# Substitutions in a minibinder against protein MIX23

The target was protein MIX23 from Patellogastropoda.

Target sequence: MRLMDDRIIYALNTSIPTESFTNKVNPATECEKLYREMLKEHESRQVVIKKCITEVSQKVNALKDQRAKDEDDMTVYKNLRKEQKMLHLMQNELNVEEVLKDRSYRTFDEKCRRVYTIPKLNV

Starting binder sequence: DDDDDDDDDAAVARAARAALMMIRIEHRFRLLRMLLMMRAFDDDGDDDEIEEIDRSVERLKRRALARVERMARRANS

In silico complex, binder last:
């Protein structure tokens, strides 16, 4: 069983919503809860992506070392190219995560600014 | 102007939760796609496997979005 399987199982289990809507909510408290959930979700996704980048970077470095020892090994060359492509895709996902975070903040502010003021603590 | 603020404010908070749940679903399924792609690369998956991942993730995402929309409609009725 691969280490990645635990991450996939968690993502699957949390991707479909359960019954979470309540009729009796304090608007300011609900919006504060939503803000905190949004920050936590962004941080959680960022941590996973960065960990994956670290793991693939280690594979890339090991394959570069193997290629230096046997420059004609086409299997090592093909594997290095595949891992470098995966690394570039994940680095792009980190950039996309920042864009999506900004979209979430704008949507939150548009809907909640009437009842909740975001603390100005983090830049 | 402020007479019905409590009901309006509760509706505002529910609308915010629904909108942010839909955005959260988009984010979670994007992460799931990345993780499944990593798994497929580790298993030497071919282009057909990659396309099936894309279709499966999209299908699951649409089901999750539809579920949130139904839940939000019931809360407003």
């Amino acid at each position: 069983m691969r280490l990645m399987d635990d991450r996939i199982i968690y993502a699957l289990n949390t991707s479909i919503p359960t019954e979470s809507f309540t009729n009796k909510v304090n608007p300011a408290t609900e919006c504060e809860k939503l803000y905190r959930e949004m920050l936590k979700e962004h941080e959680s996704r960022q941590v996973v992506i960065k960990k994956c980048i670290t793991e693939v970077s280690q594979k890339v470095n090991a394959l570069k070392d193997q290629r230096a020892k046997d420059e004609d090994d086409m299997t090592v060359y093909k594997n290095l190219r595949k891992e470098q492509k995966m690394l570039h895709l994940m680095q792009n996902e980190l950039n996309v995560e920042e864009v999506l975070k900004d979209r979430s903040y704008r949507t939150f502010d548009e809907k909640c600014r009437r009842v909740y003021t975001i603390p100005k603590l983090n830049v | 102007d402020d007479d019905d603020d409590d009901d309006d404010d509760a509706a505002v908070a529910r609308a915010a939760r629904a909108a942010l749940m839909m955005i959260r679903i988009e984010h979670r399924f994007r992460l799931l796609r990345m993780l499944l792609m990593m798994r497929a690369f580790d298993d030497d998956g071919d282009d057909d496997e990659i396309e099936e991942i894309d279709r499966s993730v999209e299908r699951l995402k649409r089901r999750a979005l539809a579920r949130v929309e139904r839940m939000a409609r019931r809360a407003n009725s």

All structures and outcomes below were predicted by computation, not measured in the laboratory.

## 1. A10N and D42Q

In the binder's first helix, A10 grazed target P27, while D42 formed a salt bridge with target K59 near the like charge of E83. The predicted effect of A10N with D42Q was that binding became neither stronger nor weaker, and the starting design was retained. N10 lightly touched the target loop around N23, and Q42 only brushed K59. Salt bridges from binder D9 to target R114 and binder R17 to target E37 also disappeared, apparently at little cost.

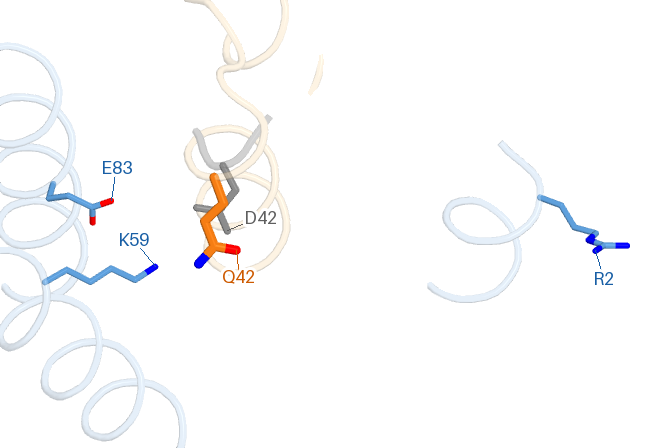
D42Q near target R2, K59 and E83, with the old side chain gray, the new one orange and target residues blue. In every panel, a dashed line is a polar contact in that particular model; a bond that most other predictions lack is treated as absent in the text.

## 2. M38F

Binder M38 lay against target M4, C52, M86 and M90. For M38F, the predicted binding verdict was neutral, and the mutant was set aside. F38 exchanged target M4 for V56 and kept the other partners, suggesting that this hydrophobic patch accepted either a flexible chain or a ring.

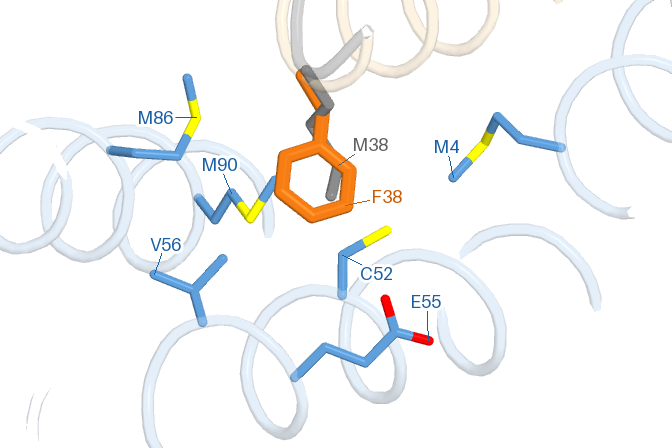
M38F among target M4, C52, V56, M86 and M90.

## 3. I25V

Binder I25, midway along the first helix, rested on P17 in a target loop. I25V emerged as an upgrade to predicted binding, and this mutant became the best design so far. V25 still rested on P17, so the contacts did not explain the gain. A side chain shorter by one carbon may have fitted the loop more comfortably.

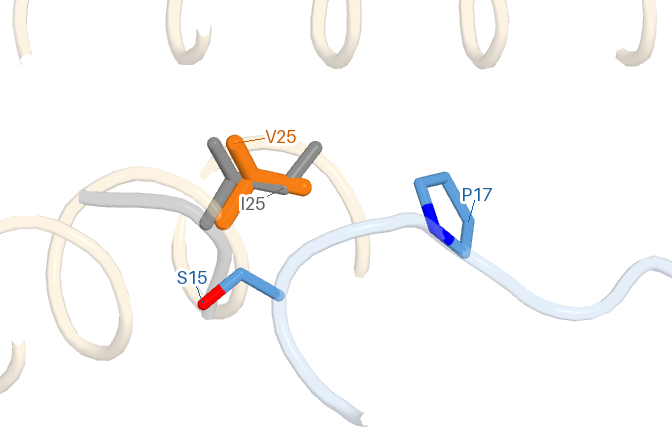
I25V beside target S15 and P17.

## 4. A10V

Binder A10 made only glancing contact with target V25 and P27. The computed outcome of A10V for engagement of the target was no change, and it was not kept. V10 packed against P27, but extra nonpolar contact at this edge seemed to offer little.

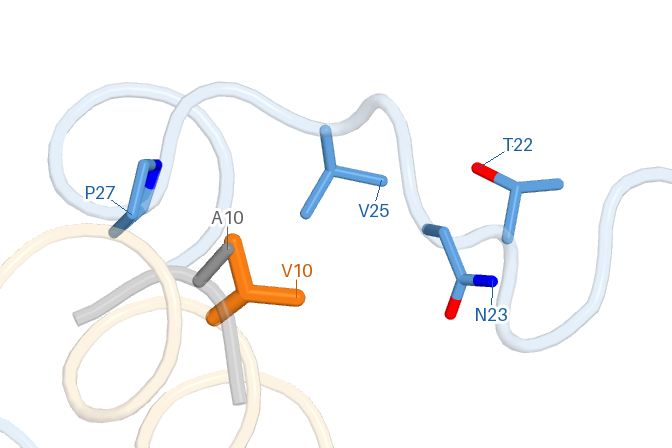
A10V near target N23, V25 and P27.

## 5. A16M

Binder A16 sat against target K111. Put simply, A16M was predicted to make the binder stick less tightly, so alanine stayed. M16 additionally reached target C31 and C112, while binder D9 lost target R114 and V115, and binder R17 lost target E37. The same salt bridges had vanished harmlessly in mutant 1, so crowding by the longer side chain was a more plausible cause.

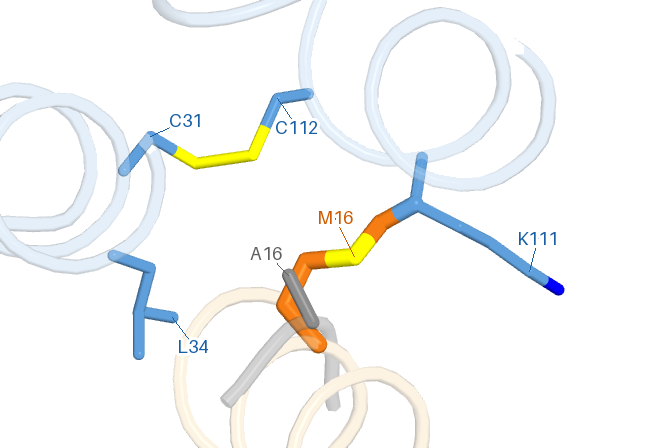
A16M among target C31, L34, K111 and C112.

## 6. L36N and D42Q

Binder L36 packed against target I8, and binder D42 paired with target K59. The predicted effect of L36N with D42Q was much weaker binding, and both were discarded. N36 had no stable target contact, and Q42 scarcely reached K59. Because mutant 1 had tolerated D42Q, suspicion fell on replacing a hydrophobic leucine with a polar amide.

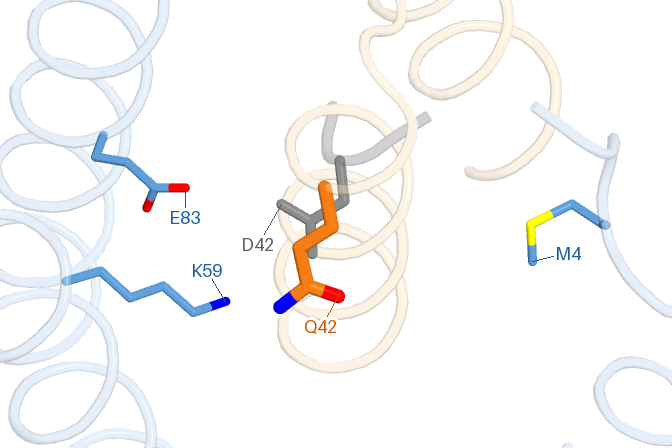
D42Q near target M4, K59 and E83.

## 7. I23V and R28E

Binder I23 touched target T107. Binder R28 lay against target T14 and S15, hydrogen-bonded to the T14 backbone and formed a salt bridge with E41. For I23V with R28E, the modelled binding verdict was neutral, and neither was adopted. V23 only skimmed target S104, and binder R24 lost its bridge to target E37. E28, however, paired with target R45, which may have compensated for the lost interactions.

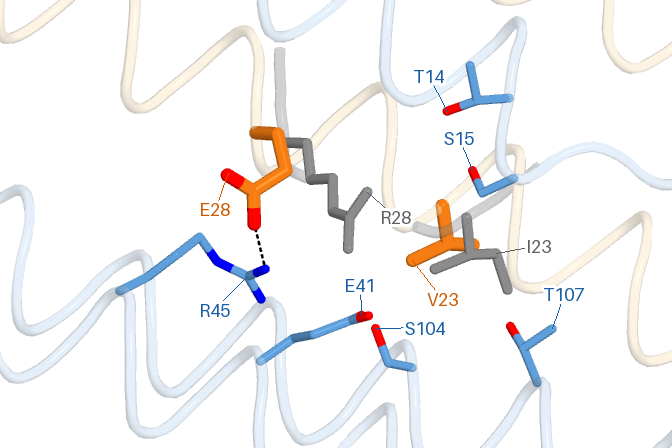
R28E and I23V with target T14, S15, E41, R45, S104 and T107.

## 8. R30Y and L35P

Binder R30 formed a salt bridge with target E93 and touched V96, while binder L35 lay on target R7 and I8. R30Y with L35P amounted to a large downgrade in predicted binding and was rejected. The binder could not be placed reliably, leaving the new contacts unknown. Proline may have disrupted the helix, and tyrosine could not supply arginine's charge, but their effects were not separated.

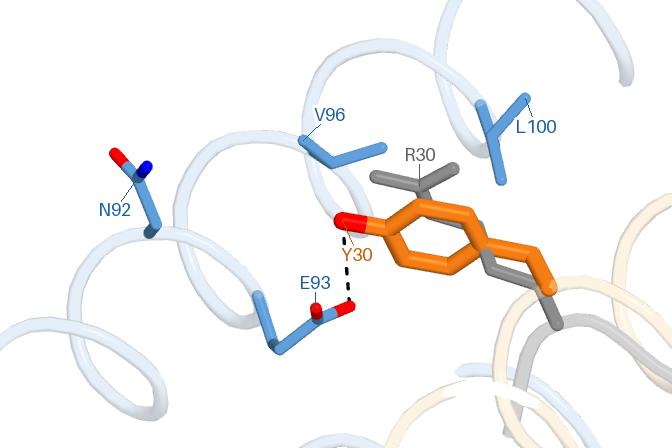
R30Y with target N92, E93, V96 and L100.

## 9. R17E and R30L

Binder R17 bridged to target E30 and E37 and packed against F21 and L34; binder R30 engaged target E93 and V96. The computed outcome of R17E with R30L for target engagement was a large loss, and both arginines stayed. The bound arrangement was again too uncertain to interpret. Removing two positive charges that faced glutamates, and making one negative, probably spoiled the charge match, although neither substitution was tested alone.

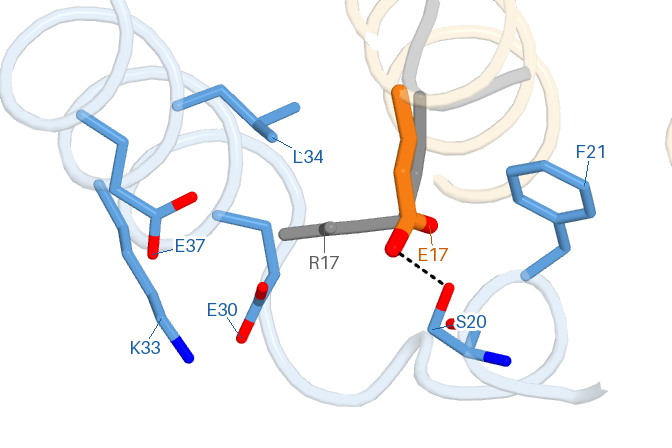
R17E with target F21, E30, L34 and E37.

## 10. D8Q

Binder D8, in the acidic N-terminal stretch, only brushed target R114. With D8Q, the binder was expected to stick just as before, and the substitution was dropped. Q8 had no lasting target contact, consistent with a position that contributed little.

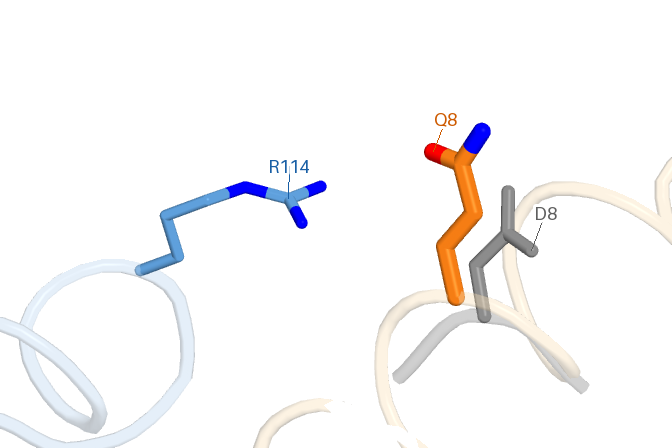
D8Q near target R114.

## 11. F41Y

Binder F41, near the end of the first helix, leaned on target K82 and M86. F41Y was expected to leave binding neither stronger nor weaker and was not retained. Y41 kept M86 but not K82, suggesting that the ring still served while the hydroxyl added nothing useful.

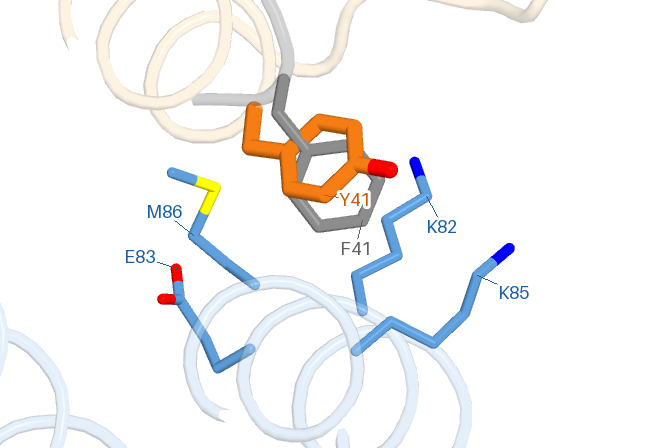
F41Y beside target K82, E83, K85 and M86.

## 12. R28Y

Binder R28 linked the target's T14 backbone to E41 and also touched S15. For R28Y, the predicted binding verdict was strongly unfavorable, so arginine remained. Y28 packed on target L12 instead, and the binder shifted, separating its D9, M34 and D42 from target V115, C52 and K59, respectively. Since glutamate had been tolerated in mutant 7, the site seemed to accept a flexible salt-bridge partner of either charge, but not this bulky neutral ring.

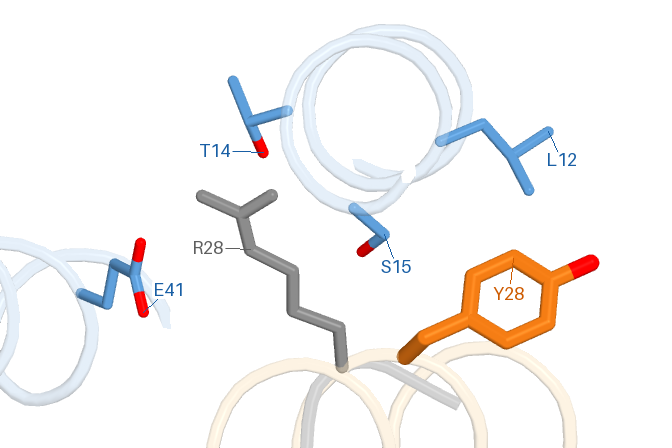
R28Y among target L12, T14, S15 and E41.

## 13. A13N and R67H

Binder A13 sat against target P27 and E30, while R67, in the binder's second helix, grazed target I16 and P17. A13N with R67H was a large downgrade to modelled binding and was discarded. N13 kept the same partners, and H67 still grazed P17. Binder D9 and R17 lost their bridges to target R114 and E37, and binder F41 lost target K82. Such losses had been tolerated before and did not readily explain the result. Crowding at position 13 was possible, but R67H could not be excluded.

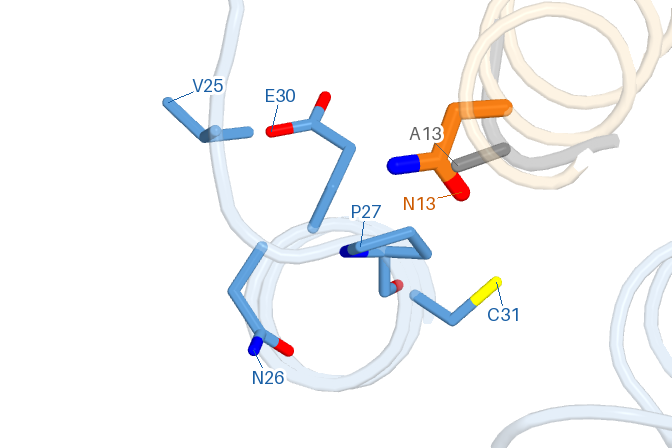
A13N near target P27, E30 and C31.

## 14. L36K

Binder L36 made a hydrophobic contact with target I8. The predicted outcome of L36K for target engagement was a large loss, and leucine was kept. K36 found no steady partner. Together with mutant 6, this single substitution suggested that I8 needed a nonpolar neighbor, a role that neither an amide nor a charged chain filled.

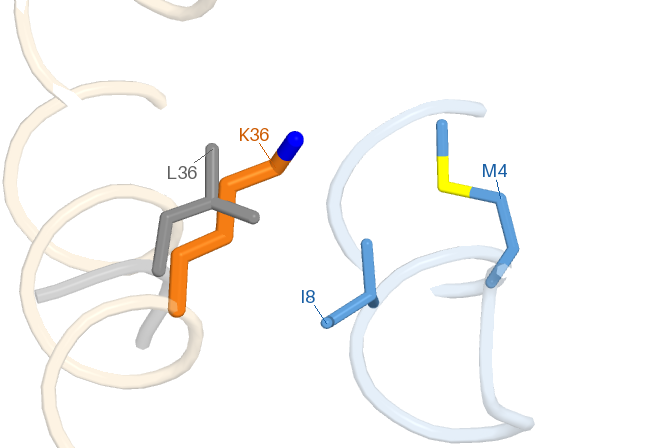
L36K beside target M4 and I8.

## 15. L35I

Binder L35 packed against target R7 and I8. In plain terms, L35I was predicted to make the binder hold far less tightly, and it was rejected. I35 made only faint contact with I8. Isoleucine matches leucine in size but branches nearer the backbone, so shape and reach probably mattered here beyond hydrophobicity alone.

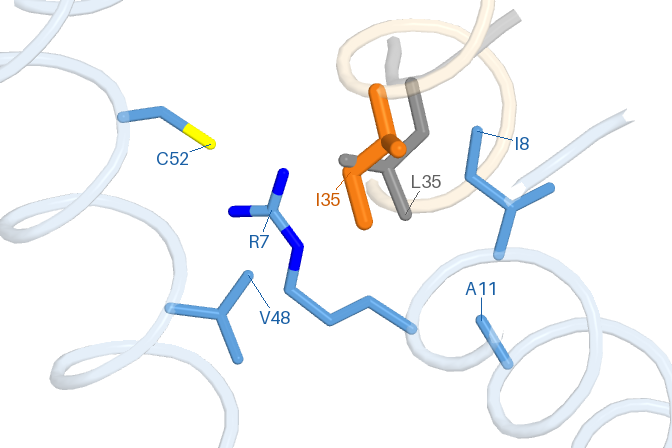
L35I among target R7, I8, A11, V48 and C52.

## 16. D42G

Binder D42 paired with target K59 while lying close to target E83. The expected effect of D42G was no shift in binding strength, and it was not carried forward. G42 had no persistent target contact. Relief of the repulsion from E83 may have offset the lost salt bridge, as it may have for glutamine in mutant 1.

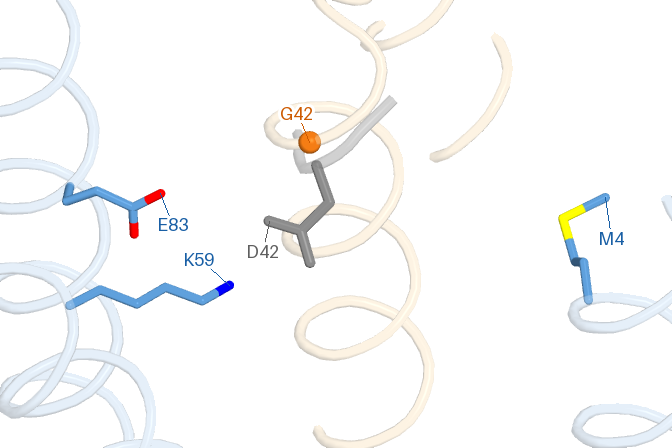
D42G near target M4, K59 and E83.

## 17. H27A and M38F

Binder H27 hydrogen-bonded to target R45 and packed against R45 and L100, while binder M38 touched target M4, C52, M86 and M90. For H27A with M38F, the computed binding verdict was favorable, and both joined I25V in the best design so far. A27 still touched R45 without the hydrogen bond, and F38 again exchanged M4 for V56. Binder I23 and E26 now reached target L100, and binder R67 hydrogen-bonded to the target's P17 backbone.

M38F alone had been neutral in the starting design, so removing the histidine may have let neighboring residues settle against the target. H27A was never tested alone, however, and a joint effect remained possible.

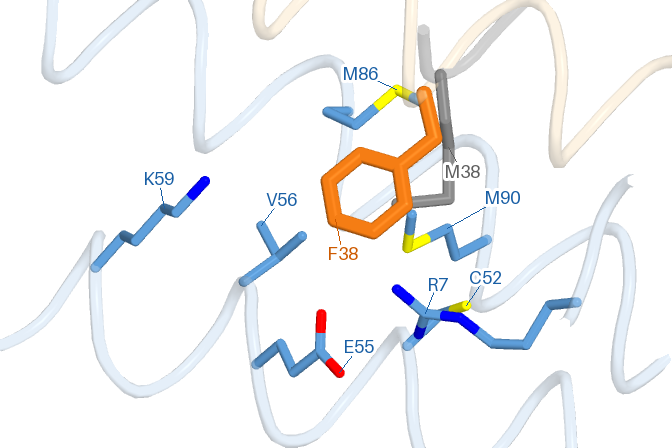
M38F among target C52, V56, M86 and M90.

## 18. E26H

Binder E26 lay against target L100. E26H proved a neutral substitution for predicted binding and was not adopted. H26 made no consistent target contact, implying that the contact between glutamate and L100 had contributed little.

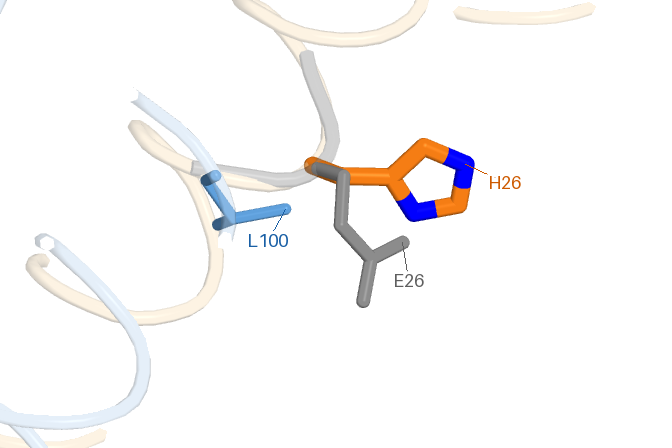
E26H near target L100.

## 19. M21E and F41H

Binder M21 rested on target P17 and E19. Binder F41 packed against target K82 and M86, with a backbone hydrogen bond to K82. The modelled outcome of M21E with F41H for target engagement was no change, and neither was kept. E21 lay on target F21, while H41 retained the packing and added a hydrogen bond to target E83. Binder R24 gained a salt bridge to target E41, and target P17 traded packing with binder V25 for A64 and R67. These gains and losses may have balanced.

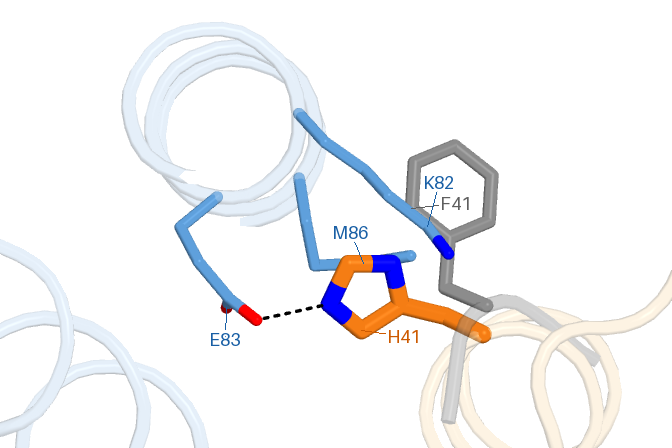
F41H beside target K82, E83 and M86.

## What the target wanted from a binder

The best design overall was mutant 17, carrying I25V, H27A and M38F. It was predicted to bind far better than the starting design, and its interface was modelled with confidence.

Final binder sequence: DDDDDDDDDAAVARAARAALMMIRVEARFRLLRMLLMFRAFDDDGDDDEIEEIDRSVERLKRRALARVERMARRANS

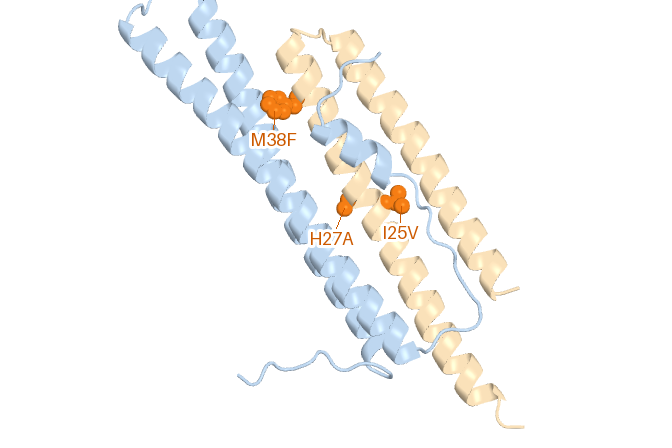
The final complex, with the target pale blue, the binder pale orange and side chains that differ from the start as orange spheres.

The predictions favored a long first helix combining hydrophobic packing with matched charges. The clearest preferences were for binder leucines at position 35, against target R7 and I8, and at 36, against I8. Binder L20, L31, L32 and M34 supplied further packing but were not varied. Binder R17, R24, R28 and R30 faced target glutamates. Support for R17 and R30 came only from paired substitutions, R24 was untested, and position 28 also tolerated a glutamate that reached target R45.

Smaller side chains were favored at several binder positions: alanine at 16, valine at 25, alanine at 27 alongside F38 and, less certainly, alanine at 13. Position 38 accepted methionine or phenylalanine and position 41 several aromatic rings, while the substitutions tried at 8, 10, 21, 23, 26 and 42 brought no predicted gain.

The predictions argued against polar or charged residues at binder position 36, isoleucine at 35, tyrosine at 28 and added bulk at 16. More tentatively, they disfavored proline within the binding helix and the loss of positive charge opposite target E30, E37 and E93.